The target is an RNA polymerase sigma factor 70 region 1.1 domain-containing protein from Chloroflexota.

Target sequence: MSEQPSAPHELASPLARLFHIARQQGYLTYDDILAVMPEPDQDLDQLDRLYAALLAAGIPYGDASAFDEGAK

Starting nanobody, numbered sequentially along the chain: QVQLQESGGGTVQPGGSLKLSCSAAPEIVNSIRAMGWFRQAPGQEREFVAGIYVLGGRTYYADSVKGRFTISRDNAMNAVYLQMNSVKAEDTAVYYCAALLIGRRDIEGDEYAYWGQGTQVTVSS

Here is the predicted structure of the unmutated complex.
Amino acid sequence: MSEQPSAPHELASPLARLFHIARQQGYLTYDDILAVMPEPDQDLDQLDRLYAALLAAGIPYGDASAFDEGAK
Amino acid sequence: QVQLQESGGGTVQPGGSLKLSCSAAPEIVNSIRAMGWFRQAPGQEREFVAGIYVLGGRTYYADSVKGRFTISRDNAMNAVYLQMNSVKAEDTAVYYCAALLIGRRDIEGDEYAYWGQGTQVTVSS
Repeated sequence: MSEQPSAPHELASPLARLFHIARQQGYLTYDDILAVMPEPDQDLDQLDRLYAALLAAGIPYGDASAFDEGAK
Repeated sequence: QVQLQESGGGTVQPGGSLKLSCSAAPEIVNSIRAMGWFRQAPGQEREFVAGIYVLGGRTYYADSVKGRFTISRDNAMNAVYLQMNSVKAEDTAVYYCAALLIGRRDIEGDEYAYWGQGTQVTVSS
């Protein structure tokens, strides 16, 4: 019996993985982004596509502290 | 209203140190890609001094300040700092904090959207 199949995020682009996280938790933190894209300034096009997708989906992003308080 | 607020300017002796601070208004923080410091001396064009990306924290410096100035950022305070060490007479200028917005790329360029009012730094023997 296979383990629960992971979403294909292990093989997916950084954008697909980050958007999956964002949709699951309803927000995306800068720490979440850095965990997947540790050098985001080396591909600002990719980062801008992520921000555009988050904005289009109505998913907020920012520093983790903004959501610990707001999540309550 | 004021979107960026500088502080910390003043008079310092050659070889001395000074730390500049800049805070960003909460309403613009999530739009900022990078924060920068620029300076303008009388009769000269405004020039890039240092910049820092919000995400990842990579820093950039003008050649004239490398090794003497350090830019840093405090995420929790929405603030950026310029530590000025080993200052020289040529560092005398009005220093401006500026914010580069998401969608722009050139941290050393002229596309910064928000600017502080400036703080005077005078290097005087």

All structures and binding effects here are computed rather than measured.

The first mutant, R33V with L55V, greatly weakens predicted binding. In the starting nanobody, Arg33 in CDR1 rests on target Leu44 and forms a salt bridge with Asp48, while Leu55 in CDR2 nestles among target Tyr30, Ile33, Leu34, Pro40 and Leu47. The mutant has no reliable placement, plausibly because valine supplies neither arginine's charge nor leucine's reach. The starting design remains the current lead.

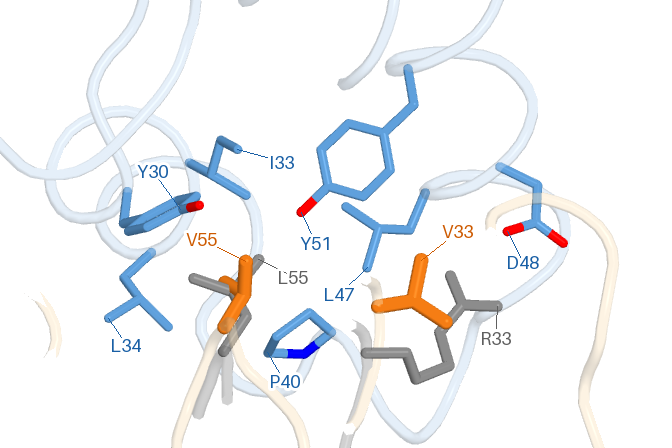
R33V and L55V near target Tyr30, Leu47 and Asp48, with old side chains gray, new ones orange and target residues blue. Each close-up shows one of several predicted models, with close polar atoms joined by dashes; only those that persist from model to model count as bonds in the text.

R33M with L55F is modeled next, and it appears to impair binding severely. No convincing complex forms. Methionine is long but cannot pair with target Asp48, and phenylalanine may be too bulky for the leucine's hydrophobic patch.

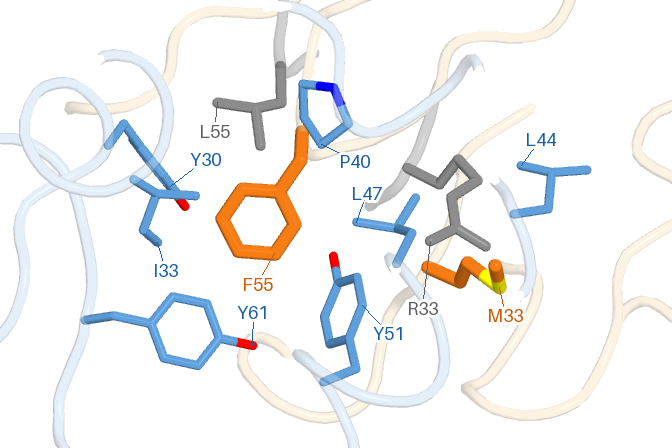
R33M and L55F beside target Tyr30, Ile33, Leu44 and Leu47.

After Y53R with L55F, predicted binding deteriorates sharply. Binder Tyr53 lies against target Asp41, so arginine might seem a natural partner for that acid, yet the mutant finds no definite orientation. Either replacement could be responsible.

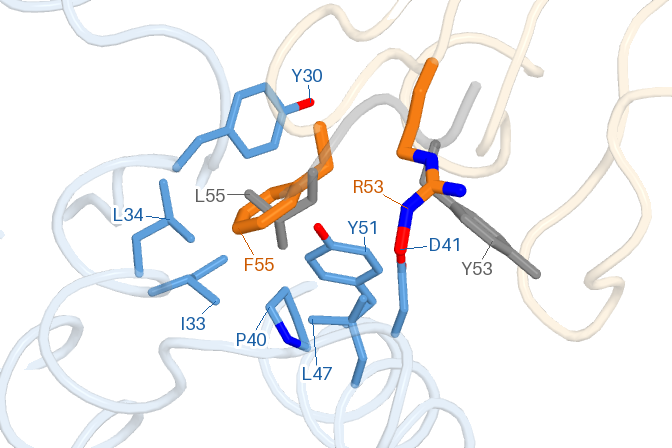
Y53R and L55F with target Pro40, Asp41 and Leu47.

The computed consequence of I102Q with G103N, both in CDR3, is a loss of binding strength. Glutamine still leans on target Tyr51, as isoleucine does, but asparagine gives up glycine's faint touch on target Asp48. Elsewhere, binder Asn30 loses its backbone hydrogen bond to target Tyr61, and binder Arg58 its salt bridge to target Asp41, suggesting a shift across the interface.

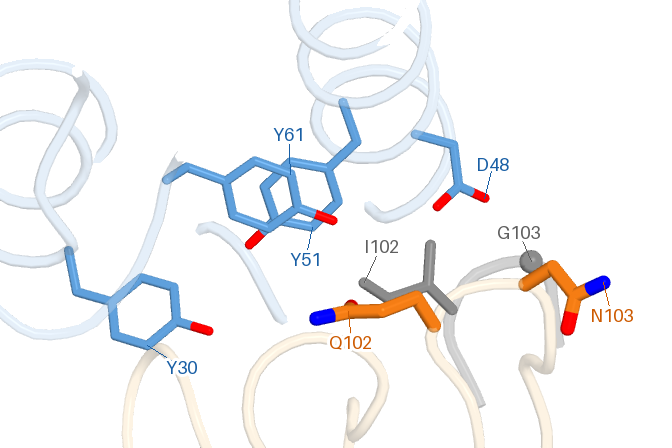
I102Q and G103N near target Asp48 and Tyr51.

When introduced together, R33K and I102Y improve predicted binding. Lysine keeps the salt bridge to target Asp48 while moving from Leu44 to Leu47, and tyrosine's broad ring covers target Leu47 as well as Tyr51. The backbone of binder Gly103 now hydrogen-bonds to target Asp48. These gains apparently outweigh binder Arg105 letting go of target Leu44 and Asp48, and binder Leu55 leaving target Leu34. Neither replacement can be credited alone, and both pass into the current lead.

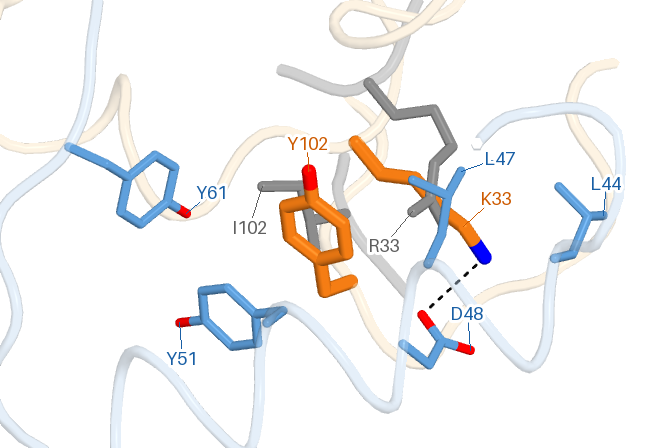
R33K and I102Y with target Leu44, Leu47, Asp48 and Tyr51.

The mutant carrying I32F and L55I falls far short of the current lead in modeled binding. Binder Phe32 gains a backbone hydrogen bond to target Tyr51, but Ile55 trades target Leu47 for Pro40 and Tyr51. Binder Tyr102 also leaves Leu47 for the target's own Leu55, and binder Asn30 loses a hydrogen bond to target Tyr61. Isoleucine branches closer to the backbone, which may seat the loops differently.

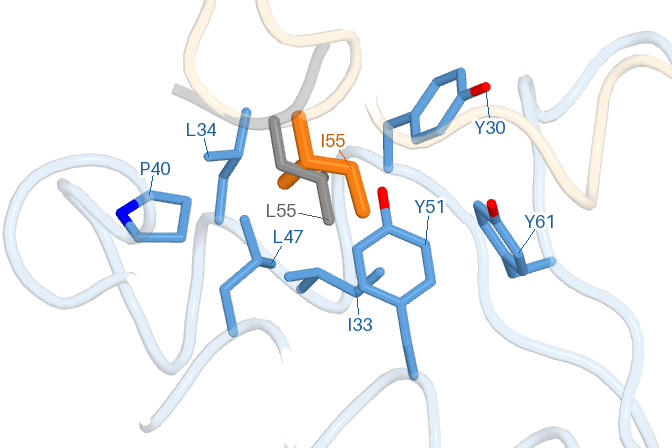
L55I among target Tyr30, Ile33, Pro40, Leu47 and Tyr51.

Y53F with V54E weakens predicted binding drastically, leaving no credible complex. In the current lead, Tyr53 contacts target Asp41 and Leu44, and Val54 sits on target Tyr30. Glutamate brings a negative charge to a nonpolar contact on an already acidic target, a likely liability.

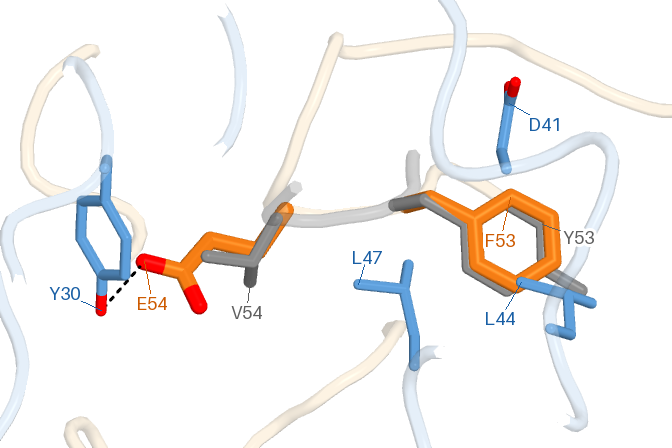
Y53F and V54E beside target Tyr30, Asp41 and Leu44.

Modeling V29I with R58F suggests badly impaired binding, with the nanobody's position unresolved. Binder Val29 only grazes target Tyr30, whereas Arg58 lies along target Asp41, bonds to it through the backbone and hydrogen-bonds to target Gln42. A phenyl ring probably suits this polar loop poorly.

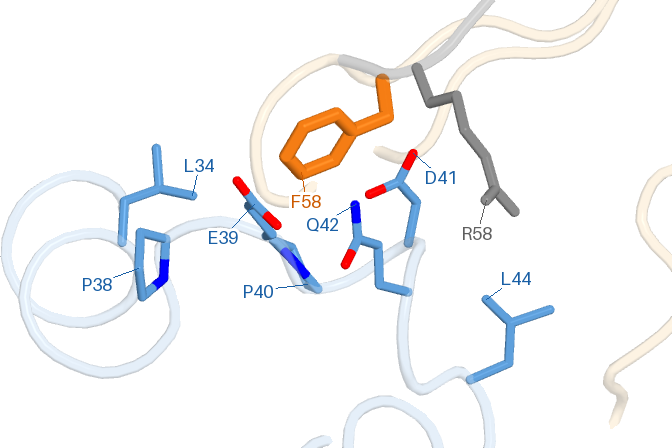
R58F near target Pro40, Asp41 and Gln42.

With S31A and G57T, computed binding deteriorates markedly. Alanine loses serine's light contact with target Tyr51, while threonine preserves glycine's backbone hydrogen bond to target Asp41. Binder Lys33 and Leu55 pick up target Tyr51, and binder Tyr102 slips off target Leu47. The small changes at the replaced positions do not explain so large a drop.

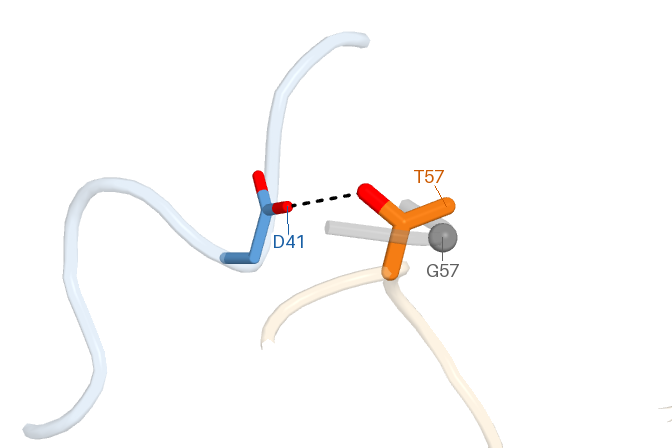
G57T next to target Asp41.

For G56D with R58Y, the prediction is a heavy loss of binding, and no dependable arrangement emerges. Binder Gly56 skims target Leu34, Pro40 and Asp41, so aspartate there could crowd the surface and repel Asp41 just as tyrosine removes a nearby positive charge.

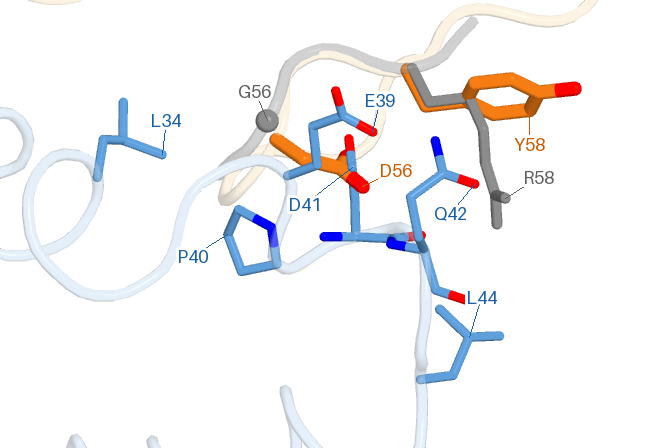
G56D and R58Y, superimposed on the earlier design's pose, near target Leu34, Pro40 and Asp41.

Introducing V54L and G56Q strongly impairs predicted binding. Both enlarge CDR2 residues lying close to the target, at its Tyr30 and around its Pro40 respectively. Crowding is a reasonable guess, though there is no trustworthy complex to inspect.

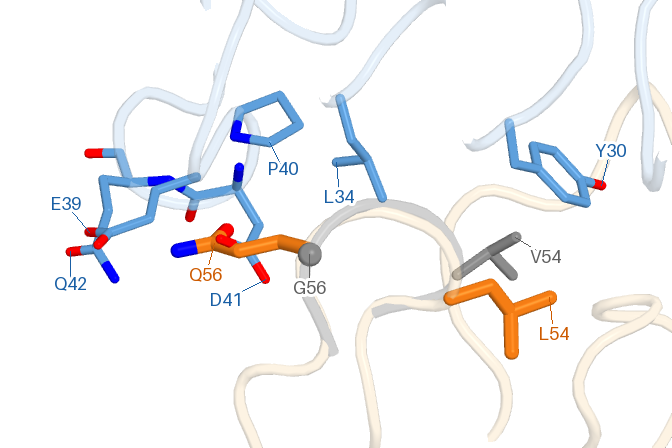
V54L and G56Q, overlaid on the earlier design's pose, near target Tyr30, Pro40 and Asp41.

The mutant with L55Y and G56P is predicted to underperform the current lead by a wide margin, and it cannot be placed reliably. Tyrosine puts a large, hydroxyl-tipped ring where leucine fits against target Tyr30, Ile33 and Leu47, while proline may forbid a backbone shape that glycine allows.

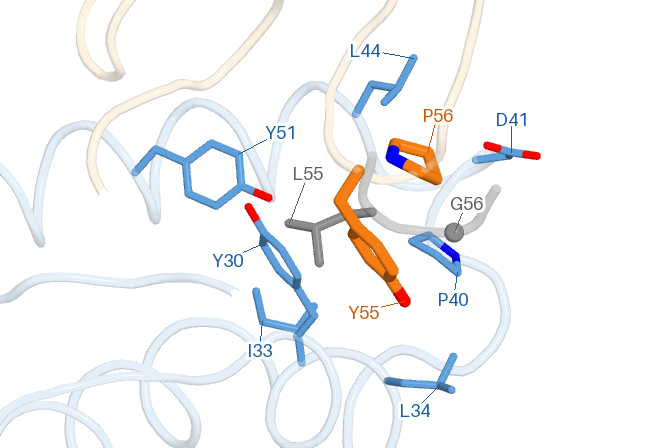
L55Y and G56P with target Tyr30, Ile33, Pro40 and Asp41.

N30S with G103R greatly weakens modeled binding. Serine keeps the packing on target Tyr61 and the hydrogen bond from its own backbone, but loses asparagine's bond to that tyrosine's backbone, perhaps for lack of reach. Arginine forfeits glycine's backbone bond to target Asp48 and, despite its complementary charge, finds no lasting partner. Binder Tyr102 also leaves target Leu47.

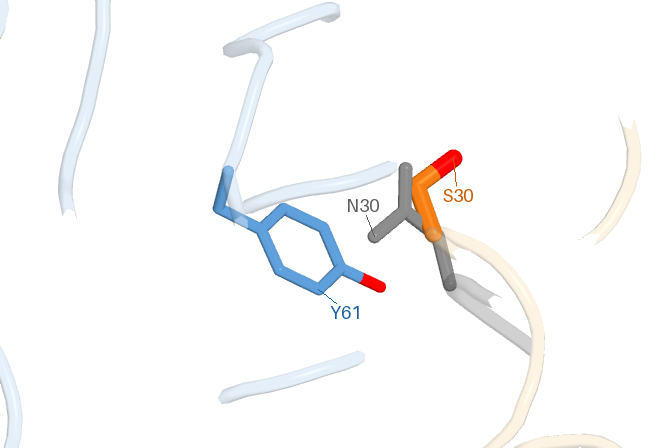
N30S beside target Tyr61.

When N30L and L55Q are modeled, binding appears to suffer severely, with no well-defined complex. Leucine cannot make asparagine's side-chain hydrogen bond to target Tyr61, and glutamine brings an amide into the hydrophobic patch, so each site probably receives an unsuitable polarity.

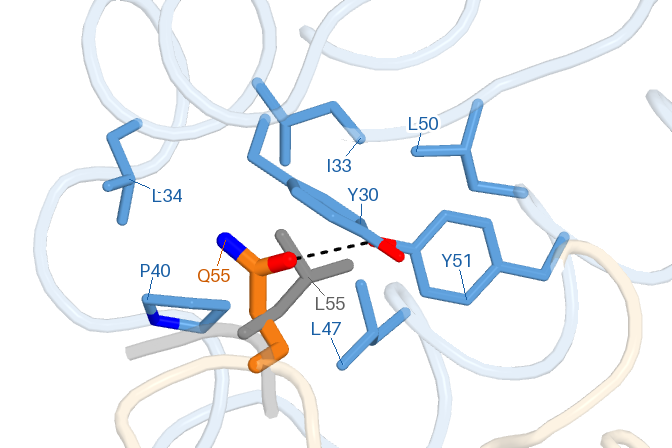
L55Q among target Tyr30, Ile33, Leu34 and Leu47.

Predicted binding after S31A with Y102K falls steeply. Alanine again makes no lasting contact. Lysine lies against target Tyr51 and Tyr61 rather than spanning Leu47 and Tyr51, and the backbone hydrogen bonds from binder Asn30 and Gly103 disappear. The tyrosine ring may help hold both loops in register, although S31A could share the blame.

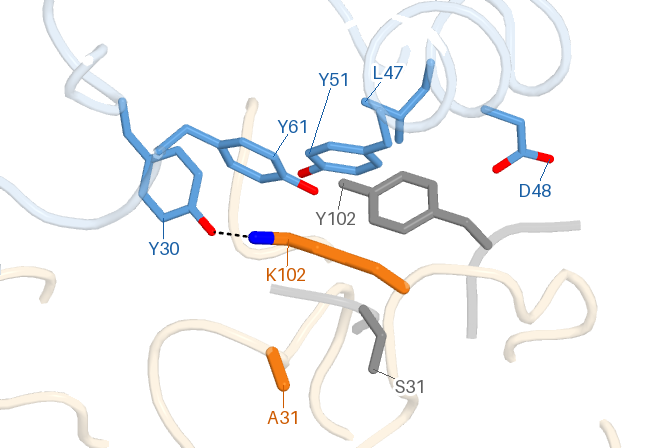
S31A and Y102K near target Leu47, Tyr51 and Tyr61.

R58S with G103M brings a large loss in computed binding. Serine hydrogen-bonds to target Asp41 but gives up arginine's packing there and its bond to Gln42. Methionine spreads over target Leu44, Leu47, Asp48 and Tyr51, yet the backbone bond to Asp48 goes, binder Lys33 leaves target Leu47, and binder Asn30 loosens on target Tyr61. The added packing seems a poor exchange for those interactions.

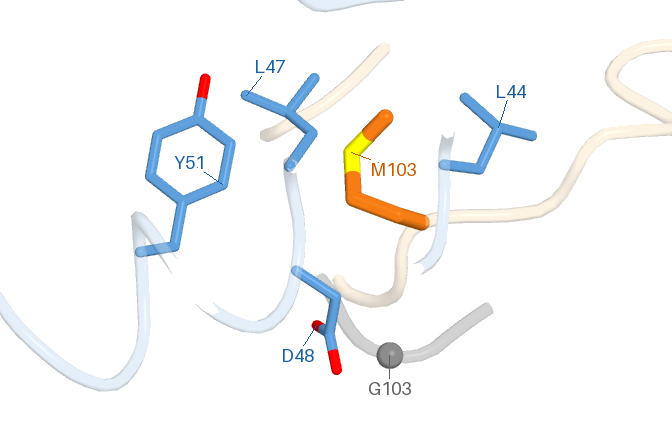
G103M with target Leu44, Leu47, Asp48 and Tyr51, the old binder superimposed on the new pose.

Placed in the current lead, I32F and Y53F improve predicted binding. Binder Phe53 keeps tyrosine's contacts with target Asp41 and Leu44 and adds Leu47, while binder Leu55 regains target Leu34. Shedding the hydroxyl may let the ring settle against the leucines. Binder position 32 has no persistent contact before or after, though it could act indirectly. Both replacements are carried forward, and their tolerance here points toward L55I and V54E as the trouble in their earlier pairings.

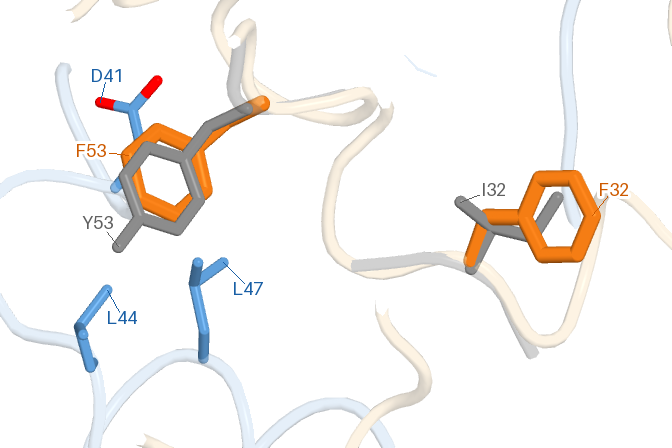
I32F and Y53F with target Asp41, Leu44 and Leu47.

The mutant combining L55I and A113N trails the current lead badly in predicted binding. Binder position 113 makes no stable contact in either form. Isoleucine abandons target Leu34 and Pro40 for Leu50 and Tyr51, and binder Tyr102 slides from target Leu47 to target Ala52 and Leu55. This echoes the earlier L55I mutant and suggests that the patch selects for shape as well as hydrophobicity.

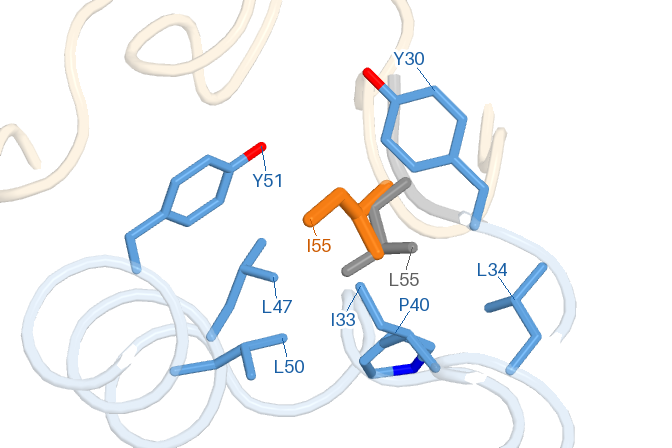
L55I among target Leu34, Pro40, Leu47, Leu50 and Tyr51.

L55Y with G56P, now made in the updated lead, weakens predicted binding drastically. Leucine's fit against target Tyr30, Ile33, Leu34, Pro40 and Leu47 gives way to an unresolved complex, presumably through the same combination of bulk and backbone restriction as before.

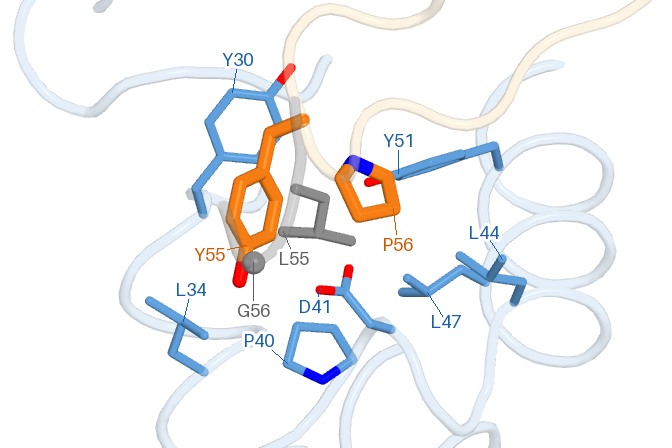
L55Y and G56P near target Tyr30, Leu34, Pro40 and Leu47.

The best design overall carries I32F, R33K, Y53F and I102Y. It is predicted to bind far better than the starting nanobody, and its interface is modeled with confidence.

Final sequence: QVQLQESGGGTVQPGGSLKLSCSAAPEIVNSFKAMGWFRQAPGQEREFVAGIFVLGGRTYYADSVKGRFTISRDNAMNAVYLQMNSVKAEDTAVYYCAALLYGRRDIEGDEYAYWGQGTQVTVSS

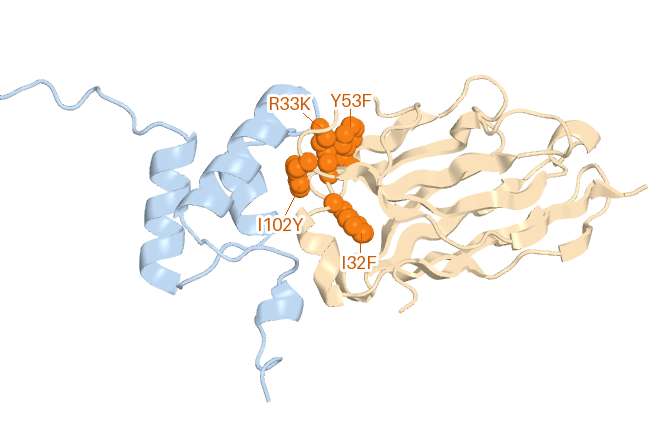
The whole final complex, with the target pale blue, the binder pale orange and side chains that differ from the start as orange spheres.

The predictions favor a binder that covers the hydrophobic surface around target Leu47 and secures its edges with polar contacts. At the center, they favor leucine at binder position 55, reaching target Tyr30, Ile33, Leu34, Pro40 and Leu47. Around it sit a nonpolar ring at 53 over target Leu44 and Leu47, a compact valine at 54 on target Tyr30, and tyrosine at 102 spanning target Leu47 and Tyr51. At the edges, they favor lysine at binder position 33 opposite target Asp48, asparagine at 30 against target Tyr61, and arginine at 58 along target Asp41. Binder Gly57 and Gly103 offer backbone hydrogen bonds to target Asp41 and Asp48 respectively, and framework Asn75 rests on target Tyr30 and Asp63.

Because the replacements all come in pairs, individual preferences remain inferences. Still, every mutant that alters binder Leu55, Val54, Asn30 or Arg58, or gives a side chain to Gly56, Gly57 or Gly103, fares worse in the models. The predictions also argue against removing the positive charge at binder position 33, and against gaining new contacts at the cost of pulling binder Tyr102 off target Leu47.